# Shaping a minibinder against lmo0025

The target is the UPF0309 protein lmo0025 from Listeria monocytogenes serovar 1/2a. The site combines helices and loops, with a largely hydrophobic surface and several charged side chains.

Target sequence: MGLTFFDKARELTEELEKTQAESIHQAAKLVADSIMNDGIIQAFGSGHSYAAAIEVCGRAGGLIPSKVIMDPAGGYYESIEGVGSLLTHRLQAKPNDIFFLISNSGRNPMGIELAEWIKSQGCKLIVVTALDASQTAASRHSSGKLLYEFADVILDNRSVQGDAALELEGLEGKVCGTSSFSAVLLLQQTIYEAVELMLEKGYTPPVYRSANIDGGYEYNFAIEDKFADRIFHL

Starting minibinder: PSEQEKRLKAFLRKYKALLVASERVYRKNPGDKHIRARYQFHRDQFLFLVDMGELFEIDVSEFL

Computed backbone of the complex, before any changes:
């Protein structure tokens, strides 16, 4: 017997490559345009989707002008209408910023209210979602809208409803979520292509260097200092 | 008190402590942009939780 989740991961990788290439290209263009015009990446995900948000922000090999939008309540109130709107009072957007919102269902008010605010600020929005599942979900927001409806680009993570993909004999329900694996593939390829686009334009991409190489820390700090009023990495 | 209130107050206690600590460091280093950003981050997180108290009609004055 092979490694069953690895078999699933290979299958999903092939599906993402076949179906998401154009969306990735468009997302990469938005990211590159943002960074080259002094914008920053701002990313939000609740629960396990927070892990995906941090993959585009504040890491070795990622883009320095970036921040994670944090919910101090850890998503506990994400389904209560009005909470997302209150969070936006603590956020700042500039027209050239690029936003990522990551949610499988896209049904909760917090993400929808963030998306409404992002669009009201004139900013571009990339949504990472389980699109098939999201399109059949009932919105928990009074507008009746779902998160993907606000997106300039949708990165479809191809995860099933409920985000548990594998069956085992004797188990009621399913096991093993795939959405975090899919999101990392989509987001890292998006960043790779954004950096490639910047290089093609002769722009030096502001990518984090390893603190373990000579000059790496000083390089990272100089760029972080330029954006100190807008970014804070935990 | 409700479960909603108990959980919100637990979050408020945590972020008030982070705010107080970061403010102390900021007041000793007011010209340092990175220290200011850390303080402002914790202040914004705390104030969001206070705003939720108002939305939920929970008295959070003990944290102010």
């Amino acid at each position: 017997m092979g490694l069953t989740f690895f078999d699933k991961a290979r299958e999903l990788t092939e599906e993402l490559e076949k179906t998401q290439a154009e969306s990735i290209h468009q997302a990469a263009k938005l990211v590159a345009d943002s960074i080259m015009n002094d914008g920053i990446i701002q990313a939000f995900g609740s629960g396990h989707s927070y892990a995906a948000a941090i993959e585009v922000c504040g890491r070795a090999g990622g883009l320095i002008p970036s921040k994670v939008i944090m919910d101090p309540a850890g998503g506990y109130y994400e389904s209560i209408e009005g909470v997302g709107s209150l969070l936006t009072h603590r956020l700042q957007a500039k027209p050239n910023d690029i936003f990522f919102l990551i949610s499988n269902s896209g049904r909760n008010p917090m993400g929808i209210e963030l998306a409404e605010w992002i669009k009201s600020q004139g900013c571009k929005l990339i949504v990472v979602t389980a699109l098939d599942a999201s399109q059949t979900a009932a919105s928990r927001h009074s507008s009746g809208k779902l998160l993907y409806e606000f997106a300039d680009v949708i990165l479809d993570n191809r995860s099933v409803q409920g985000d548990a993909a594998l069956e085992l004999e004797g188990l009621e329900g399913k096991v093993c979520g795939t959405s975090s694996f899919s999101a990392v593939l989509l987001l890292q390829q998006t960043i790779y292509e954004a950096v490639e686009l910047m290089l093609e334009k002769g722009y030096t991409p502001p990518v984090y260097r390893s603190a373990n190489i000579d000059g790496g820390y000083e390089y990272n700090f100089a760029i972080e200092d330029k954006f100190a009023d807008r970014i804070f990495h935990l | 008190p409700s479960e909603q209130e108990k959980r919100l107050k637990a979050f408020l206690r945590k972020y008030k402590a982070l705010l107080v600590a970061s403010e102390r460091v900021y007041r000793k280093n007011p010209g340092d942009k990175h220290i200011r950003a850390r303080y402002q981050f914790h202040r914004d997180q705390f104030l969001f939780l206070v705003d939720m108290g108002e939305l939920f009609e929970i008295d959070v004055s003990e944290f102010l």

All structures and outcomes here are model predictions, and experiments might show otherwise.

The binder has 64 residues and meets the site with two helices; every residue numbered 70 or above belongs to the target. Each mutant is made from the baseline, the best design so far, and its mutations carry forward only if it comes out ahead.

## Phenylalanine 11 to tryptophan

Q: What does a larger ring do on the binder's first helix?

A: The mutant comes out about level in the prediction. Either ring lies against the target's Ala73, Tyr76 and Tyr77, so the added bulk finds no new partner.

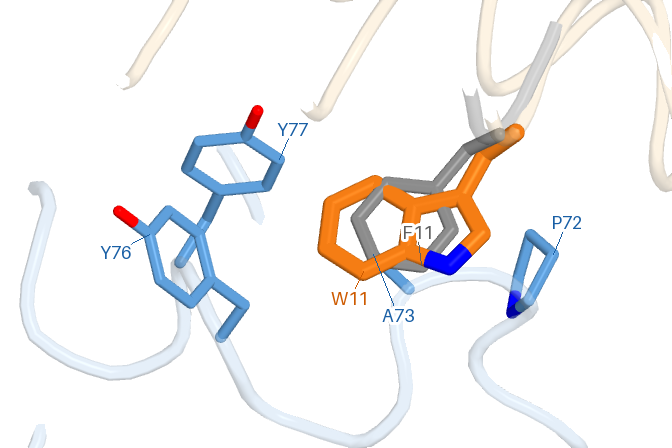
Phenylalanine 11 (gray) to tryptophan (orange), with target Ala73, Tyr76 and Tyr77 (blue). These views use one predicted model apiece and draw its polar contacts as dashes; the description keeps to bonds found in a majority of the models.

## Phenylalanine 11 to tryptophan, tyrosine 15 to alanine, phenylalanine 41 to methionine

Q: What if two other rings disappear as well?

A: This mutant comes out behind. Trp11 reaches Pro72, but Ala15 loses it, and Met41 keeps Phe232 while releasing Met70 and Leu234. Lost aromatic packing may explain the drop.

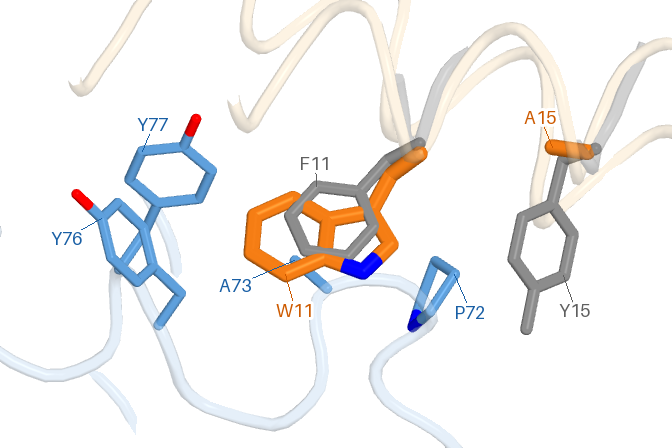
Phenylalanine 11 to tryptophan and tyrosine 15 to alanine, with target Pro72 and Tyr76.

## Glutamine 4 to lysine, phenylalanine 48 to threonine

Q: How does an added charge fare alongside a smaller second-helix residue?

A: The pair comes out ahead and joins the baseline. Lys4 preserves the backbone hydrogen bond to Tyr77. Thr48 keeps Pro72 and Leu87 but leaves Val83 and Leu86, while the binder's Met52 gains Ala73 and Leu86. Removing the ring may let Met52 settle in, though neither mutation is tested alone.

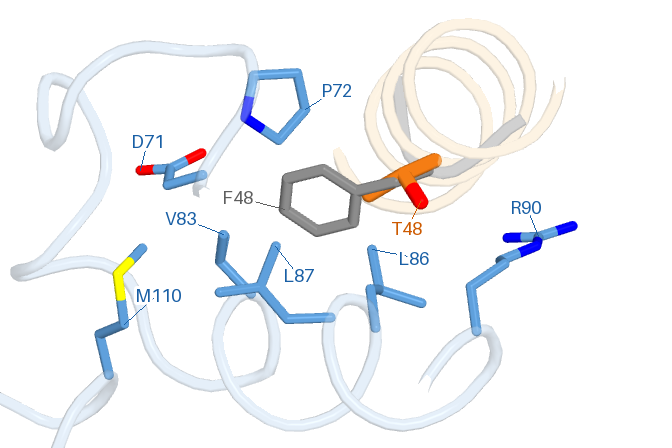
Phenylalanine 48 to threonine, with target Pro72, Val83, Leu86 and Leu87.

## Phenylalanine 41 to tryptophan, aspartate 51 to glutamate, phenylalanine 56 to tyrosine

Q: What follows from three conservative enlargements?

A: The prediction puts them far behind. Trp41 keeps its partners and Glu51 adds a hydrogen bond to His89, but Tyr56, Met52 and Leu55 all lose Val83. Together, the larger residues may lift this end of the helix off a hydrophobic patch.

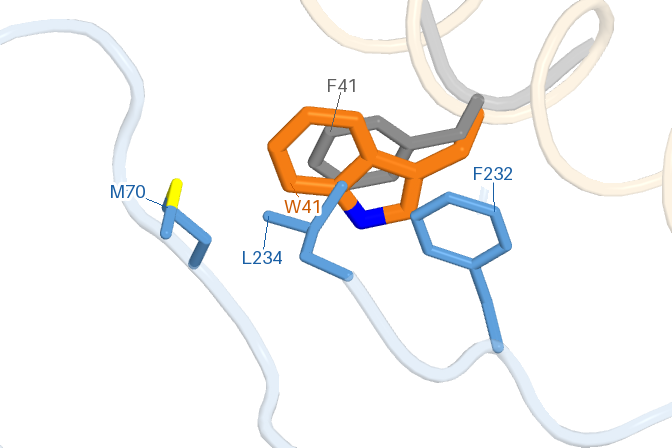
Phenylalanine 41 to tryptophan, with target Met70, Phe232 and Leu234.

## Arginine 7 to tyrosine, aspartate 44 to glutamine

Q: Does removing a charge from each helix matter?

A: The mutant roughly ties the baseline. Position 7 still rests on Tyr76 and position 44 on Arg90, so neither contact appears to need the binder's charge.

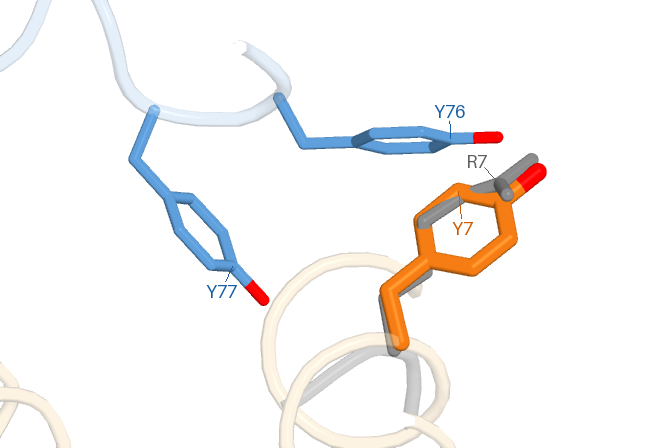
Arginine 7 to tyrosine, with target Tyr76 and Tyr77.

## Lysine 4 to glutamate, phenylalanine 41 to valine

Q: What about reversing a charge and shrinking a hydrophobic residue?

A: This pair falls behind in the prediction. Glu4 holds Tyr77 as lysine does, whereas Val41 no longer reaches Met70. Valine's shortness is a plausible cause, although the charge may contribute.

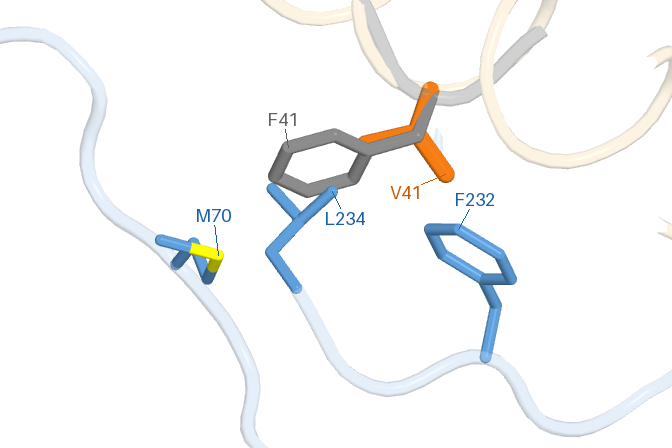
Phenylalanine 41 to valine, with target Met70, Phe232 and Leu234.

## Phenylalanine 56 to methionine

Q: How does a flexible chain compare with this ring?

A: It comes out about even. Methionine keeps Tyr77 and Ile80 and loses Val83, apparently supplying enough nonpolar surface anyway.

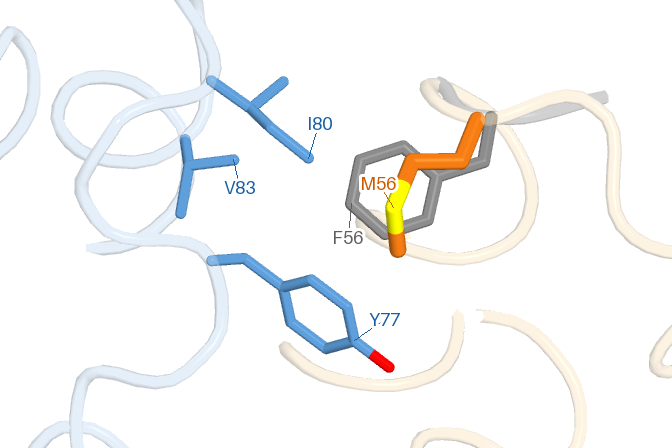
Phenylalanine 56 to methionine, with target Tyr77, Ile80 and Val83.

## Arginine 7 to isoleucine, lysine 33 to histidine

Q: What happens without these two long, positive side chains?

A: The prediction hardly moves. Ile7 still touches Tyr76, and His33 replaces the salt bridge to Asp225 with a hydrogen bond, which may compensate.

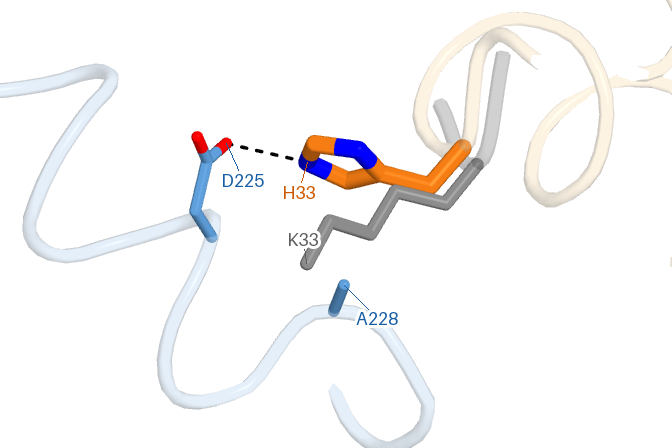
Lysine 33 to histidine, with target Asp225 and Ala228.

## Methionine 52 to tryptophan

Q: What does a bulky ring do one turn from Thr48?

A: It comes out ahead and enters the baseline. Tryptophan retains Tyr77, Val83 and Leu86, gives up Ala73, and adds Asp71, Pro72 and Met110. It also hydrogen-bonds to the backbone of Val83. The indole seems to suit this pocket by combining a broad hydrophobic face with a hydrogen-bond donor.

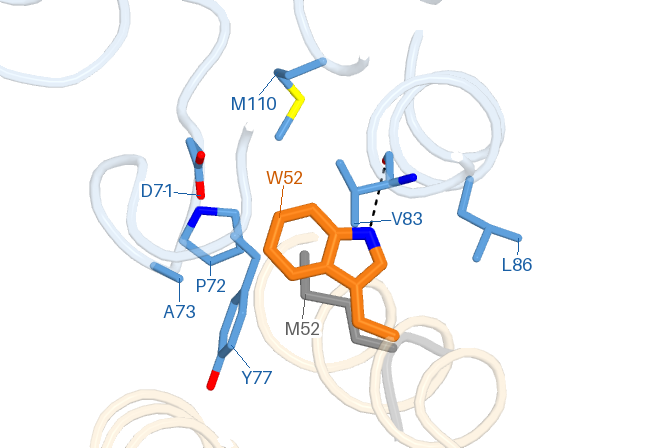
Methionine 52 to tryptophan, with target Pro72, Tyr77, Val83, Leu86 and Met110.

## Leucine 47 to glutamate, threonine 48 to aspartate

Q: How do two neighbouring acids fare?

A: They finish about level. Glu47 adds a backbone hydrogen bond to Arg90, and Asp48 forms a salt bridge with it but loses Pro72. The cost of stripping water from these charges may cancel the gains.

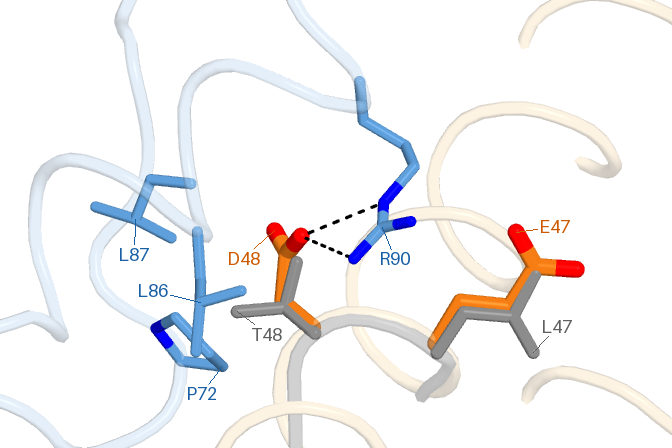
Leucine 47 to glutamate and threonine 48 to aspartate, with target Pro72, Leu87 and Arg90.

## Alanine 37 to tryptophan

Q: What about another tryptophan, earlier in the second helix?

A: The result is a near tie. Alanine only grazes the target, while tryptophan covers Glu224, Ala228, Ile231, Phe232 and His233 and hydrogen-bonds to the target's backbone. However, the binder's His34 loses Phe221 and Glu224, perhaps offsetting this.

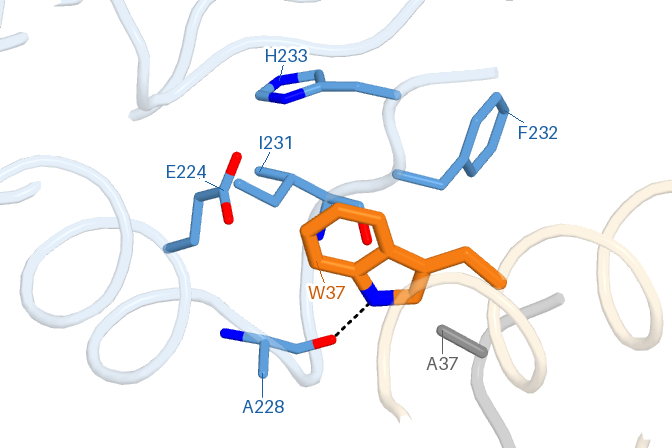
Alanine 37 to tryptophan, with target Ala228, Ile231 and Phe232.

## Arginine 38 to leucine

Q: How does a shorter, nonpolar side chain do here?

A: It comes out slightly behind. Arginine lies against Phe232, whereas leucine finds no lasting contact, suggesting that reach counts for more than hydrophobicity.

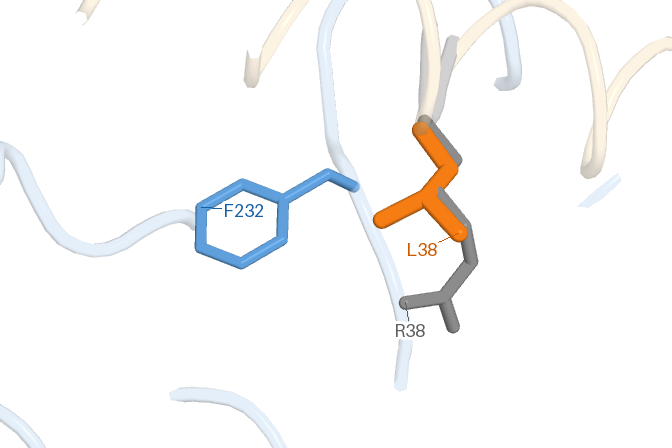
Arginine 38 to leucine, with target Phe232.

## Lysine 4 to methionine, arginine 38 to phenylalanine, tryptophan 52 to phenylalanine

Q: Where do three nonpolar replacements land?

A: Far behind in the prediction. Met4 keeps Tyr77, but Phe38 loses Phe232, and Phe52 loses Asp71, Pro72, Met110 and the hydrogen bond to Val83. Phenylalanine is smaller than tryptophan and its ring has no donor, which probably explains part of the drop.

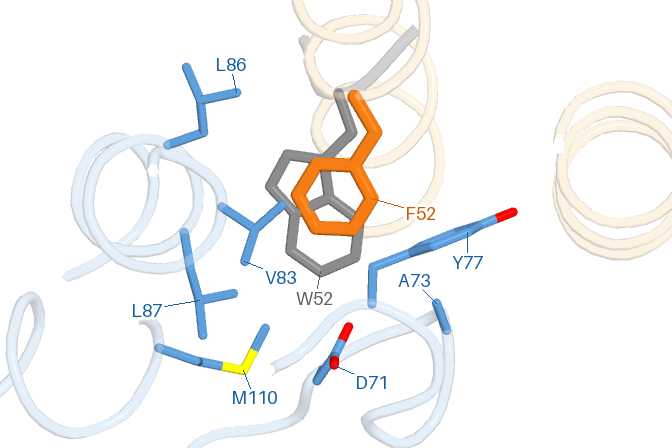
Tryptophan 52 to phenylalanine, with target Tyr77, Val83, Leu86 and Met110.

## Arginine 7 to methionine, tyrosine 15 to tryptophan, glutamine 40 to arginine

Q: What if a ring grows and a positive charge changes helices?

A: The mutant comes out ahead, and all three mutations carry forward. Met7 stays on Tyr76, and Arg40 only brushes Asp229. Trp15 keeps Pro72, hydrogen-bonds to its backbone and reaches Met70. These are the clearest new contacts, but they cannot establish which mutation matters.

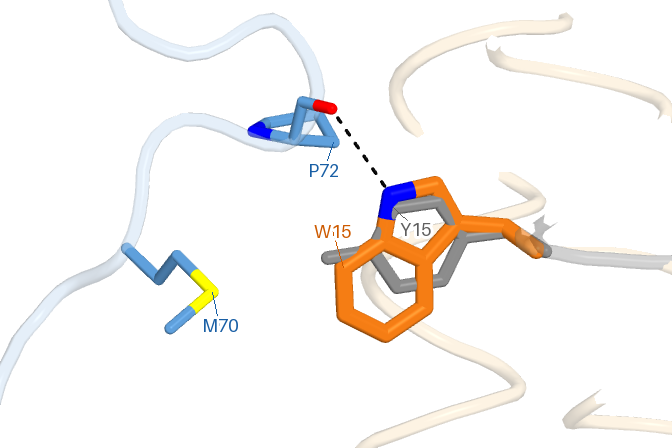
Tyrosine 15 to tryptophan, with target Met70 and Pro72.

## Leucine 8 to isoleucine, glutamine 45 to tryptophan

Q: What comes of shifting a branch and swapping an amide for a ring?

A: The pair ends up behind. Ile8 preserves the Tyr77 contacts. Trp45 still touches Met70 and Pro72 but lacks glutamine's hydrogen bond to the Met70 backbone, and Phe41 loses Met70. Bulk may be a poor substitute for that bond.

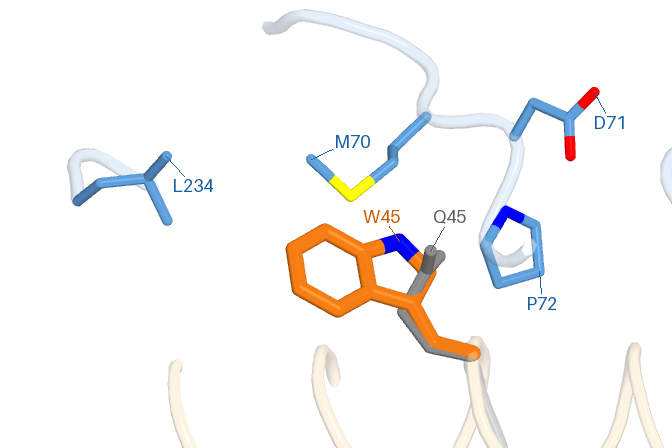
Glutamine 45 to tryptophan, with target Met70 and Pro72.

## Threonine 48 to isoleucine

Q: Does the hydroxyl matter here?

A: The mutant comes out about level, suggesting it does not. Isoleucine, also beta-branched, keeps Pro72 and Leu87 and additionally touches Arg90.

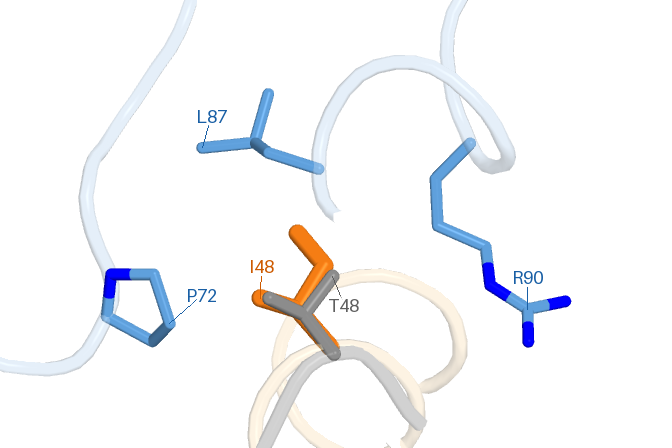
Threonine 48 to isoleucine, with target Pro72, Leu87 and Arg90.

## Histidine 34 to arginine

Q: What does a full positive charge do at this position?

A: The prediction is essentially unchanged. A salt bridge to Glu224 replaces histidine's packing against Phe221 and Glu224, apparently an even trade.

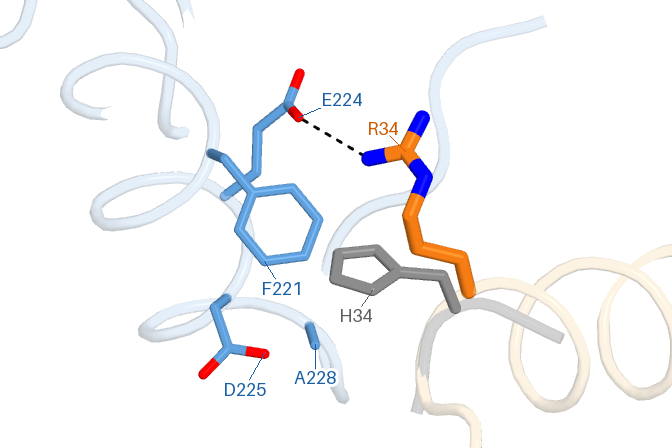
Histidine 34 to arginine, with target Phe221 and Glu224.

## Methionine 7 to isoleucine, phenylalanine 56 to tryptophan

Q: How do a branched chain and a wider ring combine?

A: They come out behind. Both positions keep their partners, so their own contacts do not explain it. Elsewhere, Phe11 loses Tyr76 and Tyr77 and Gln45 loses its hydrogen bond, hinting that the binder shifts.

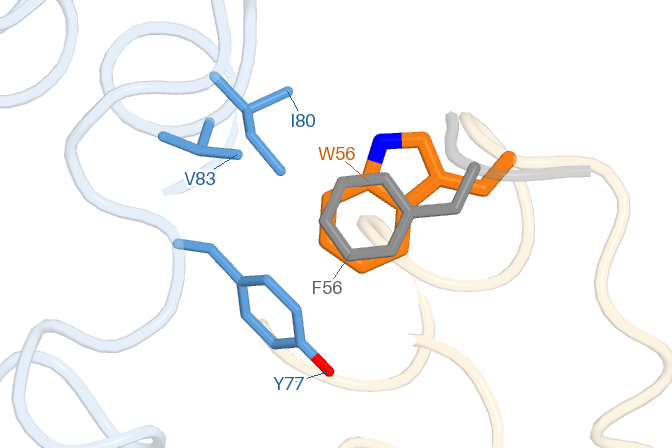
Phenylalanine 56 to tryptophan, with target Tyr77, Ile80 and Val83.

## Tryptophan 15 to tyrosine

Q: What happens when only this position reverts?

A: The mutant stays about even, despite losing Met70 and the hydrogen bond to Pro72. Tyrosine still leans on Pro72, which may suffice, so the earlier triple mutant's gain cannot be assigned to Trp15 alone.

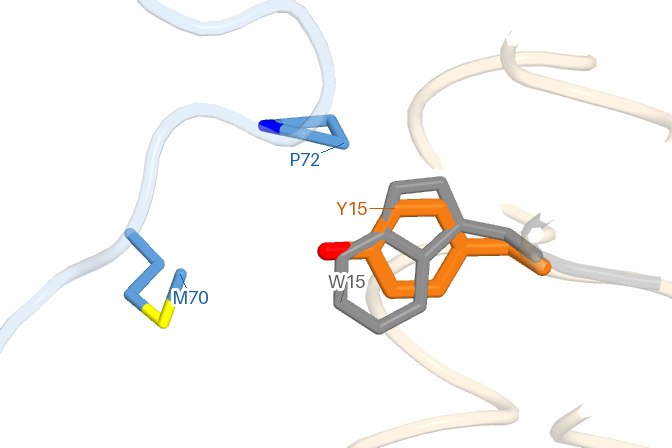
Tryptophan 15 to tyrosine, with target Met70 and Pro72.

## What the target wants

The best design comes out far ahead of the start, with a confidently predicted interface. It carries glutamine 4 to lysine, arginine 7 to methionine, tyrosine 15 to tryptophan, glutamine 40 to arginine, phenylalanine 48 to threonine and methionine 52 to tryptophan.

Final sequence: PSEKEKMLKAFLRKWKALLVASERVYRKNPGDKHIRARYRFHRDQFLTLVDWGELFEIDVSEFL

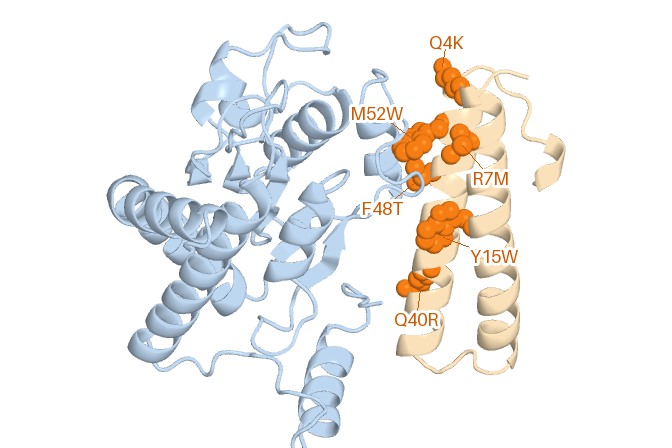
The final complex, with the target pale blue, the binder pale orange and the changed side chains as orange spheres.

The predictions favor a hydrophobic core against the target's Pro72, Tyr77, Val83 and Leu86, supported by hydrogen bonds to its backbone. Trp52 has the clearest evidence. Around it, the favored designs keep aromatic rings at 11 and 15, a modest side chain at 48, and phenylalanine or methionine at 56. Toward Met70 and Phe232, they keep the long Arg38, the aromatic Phe41 and the hydrogen-bonding Gln45.

Positions 7, 33, 34, 37, 44 and 47 tolerate changes, and extra salt bridges bring no clear predicted gain. The predictions discourage leucine at 38 and, on evidence from combined mutations only, replacing Phe41 or introducing alanine at 15, tryptophan at 45, phenylalanine at 52 or a larger ring at 56.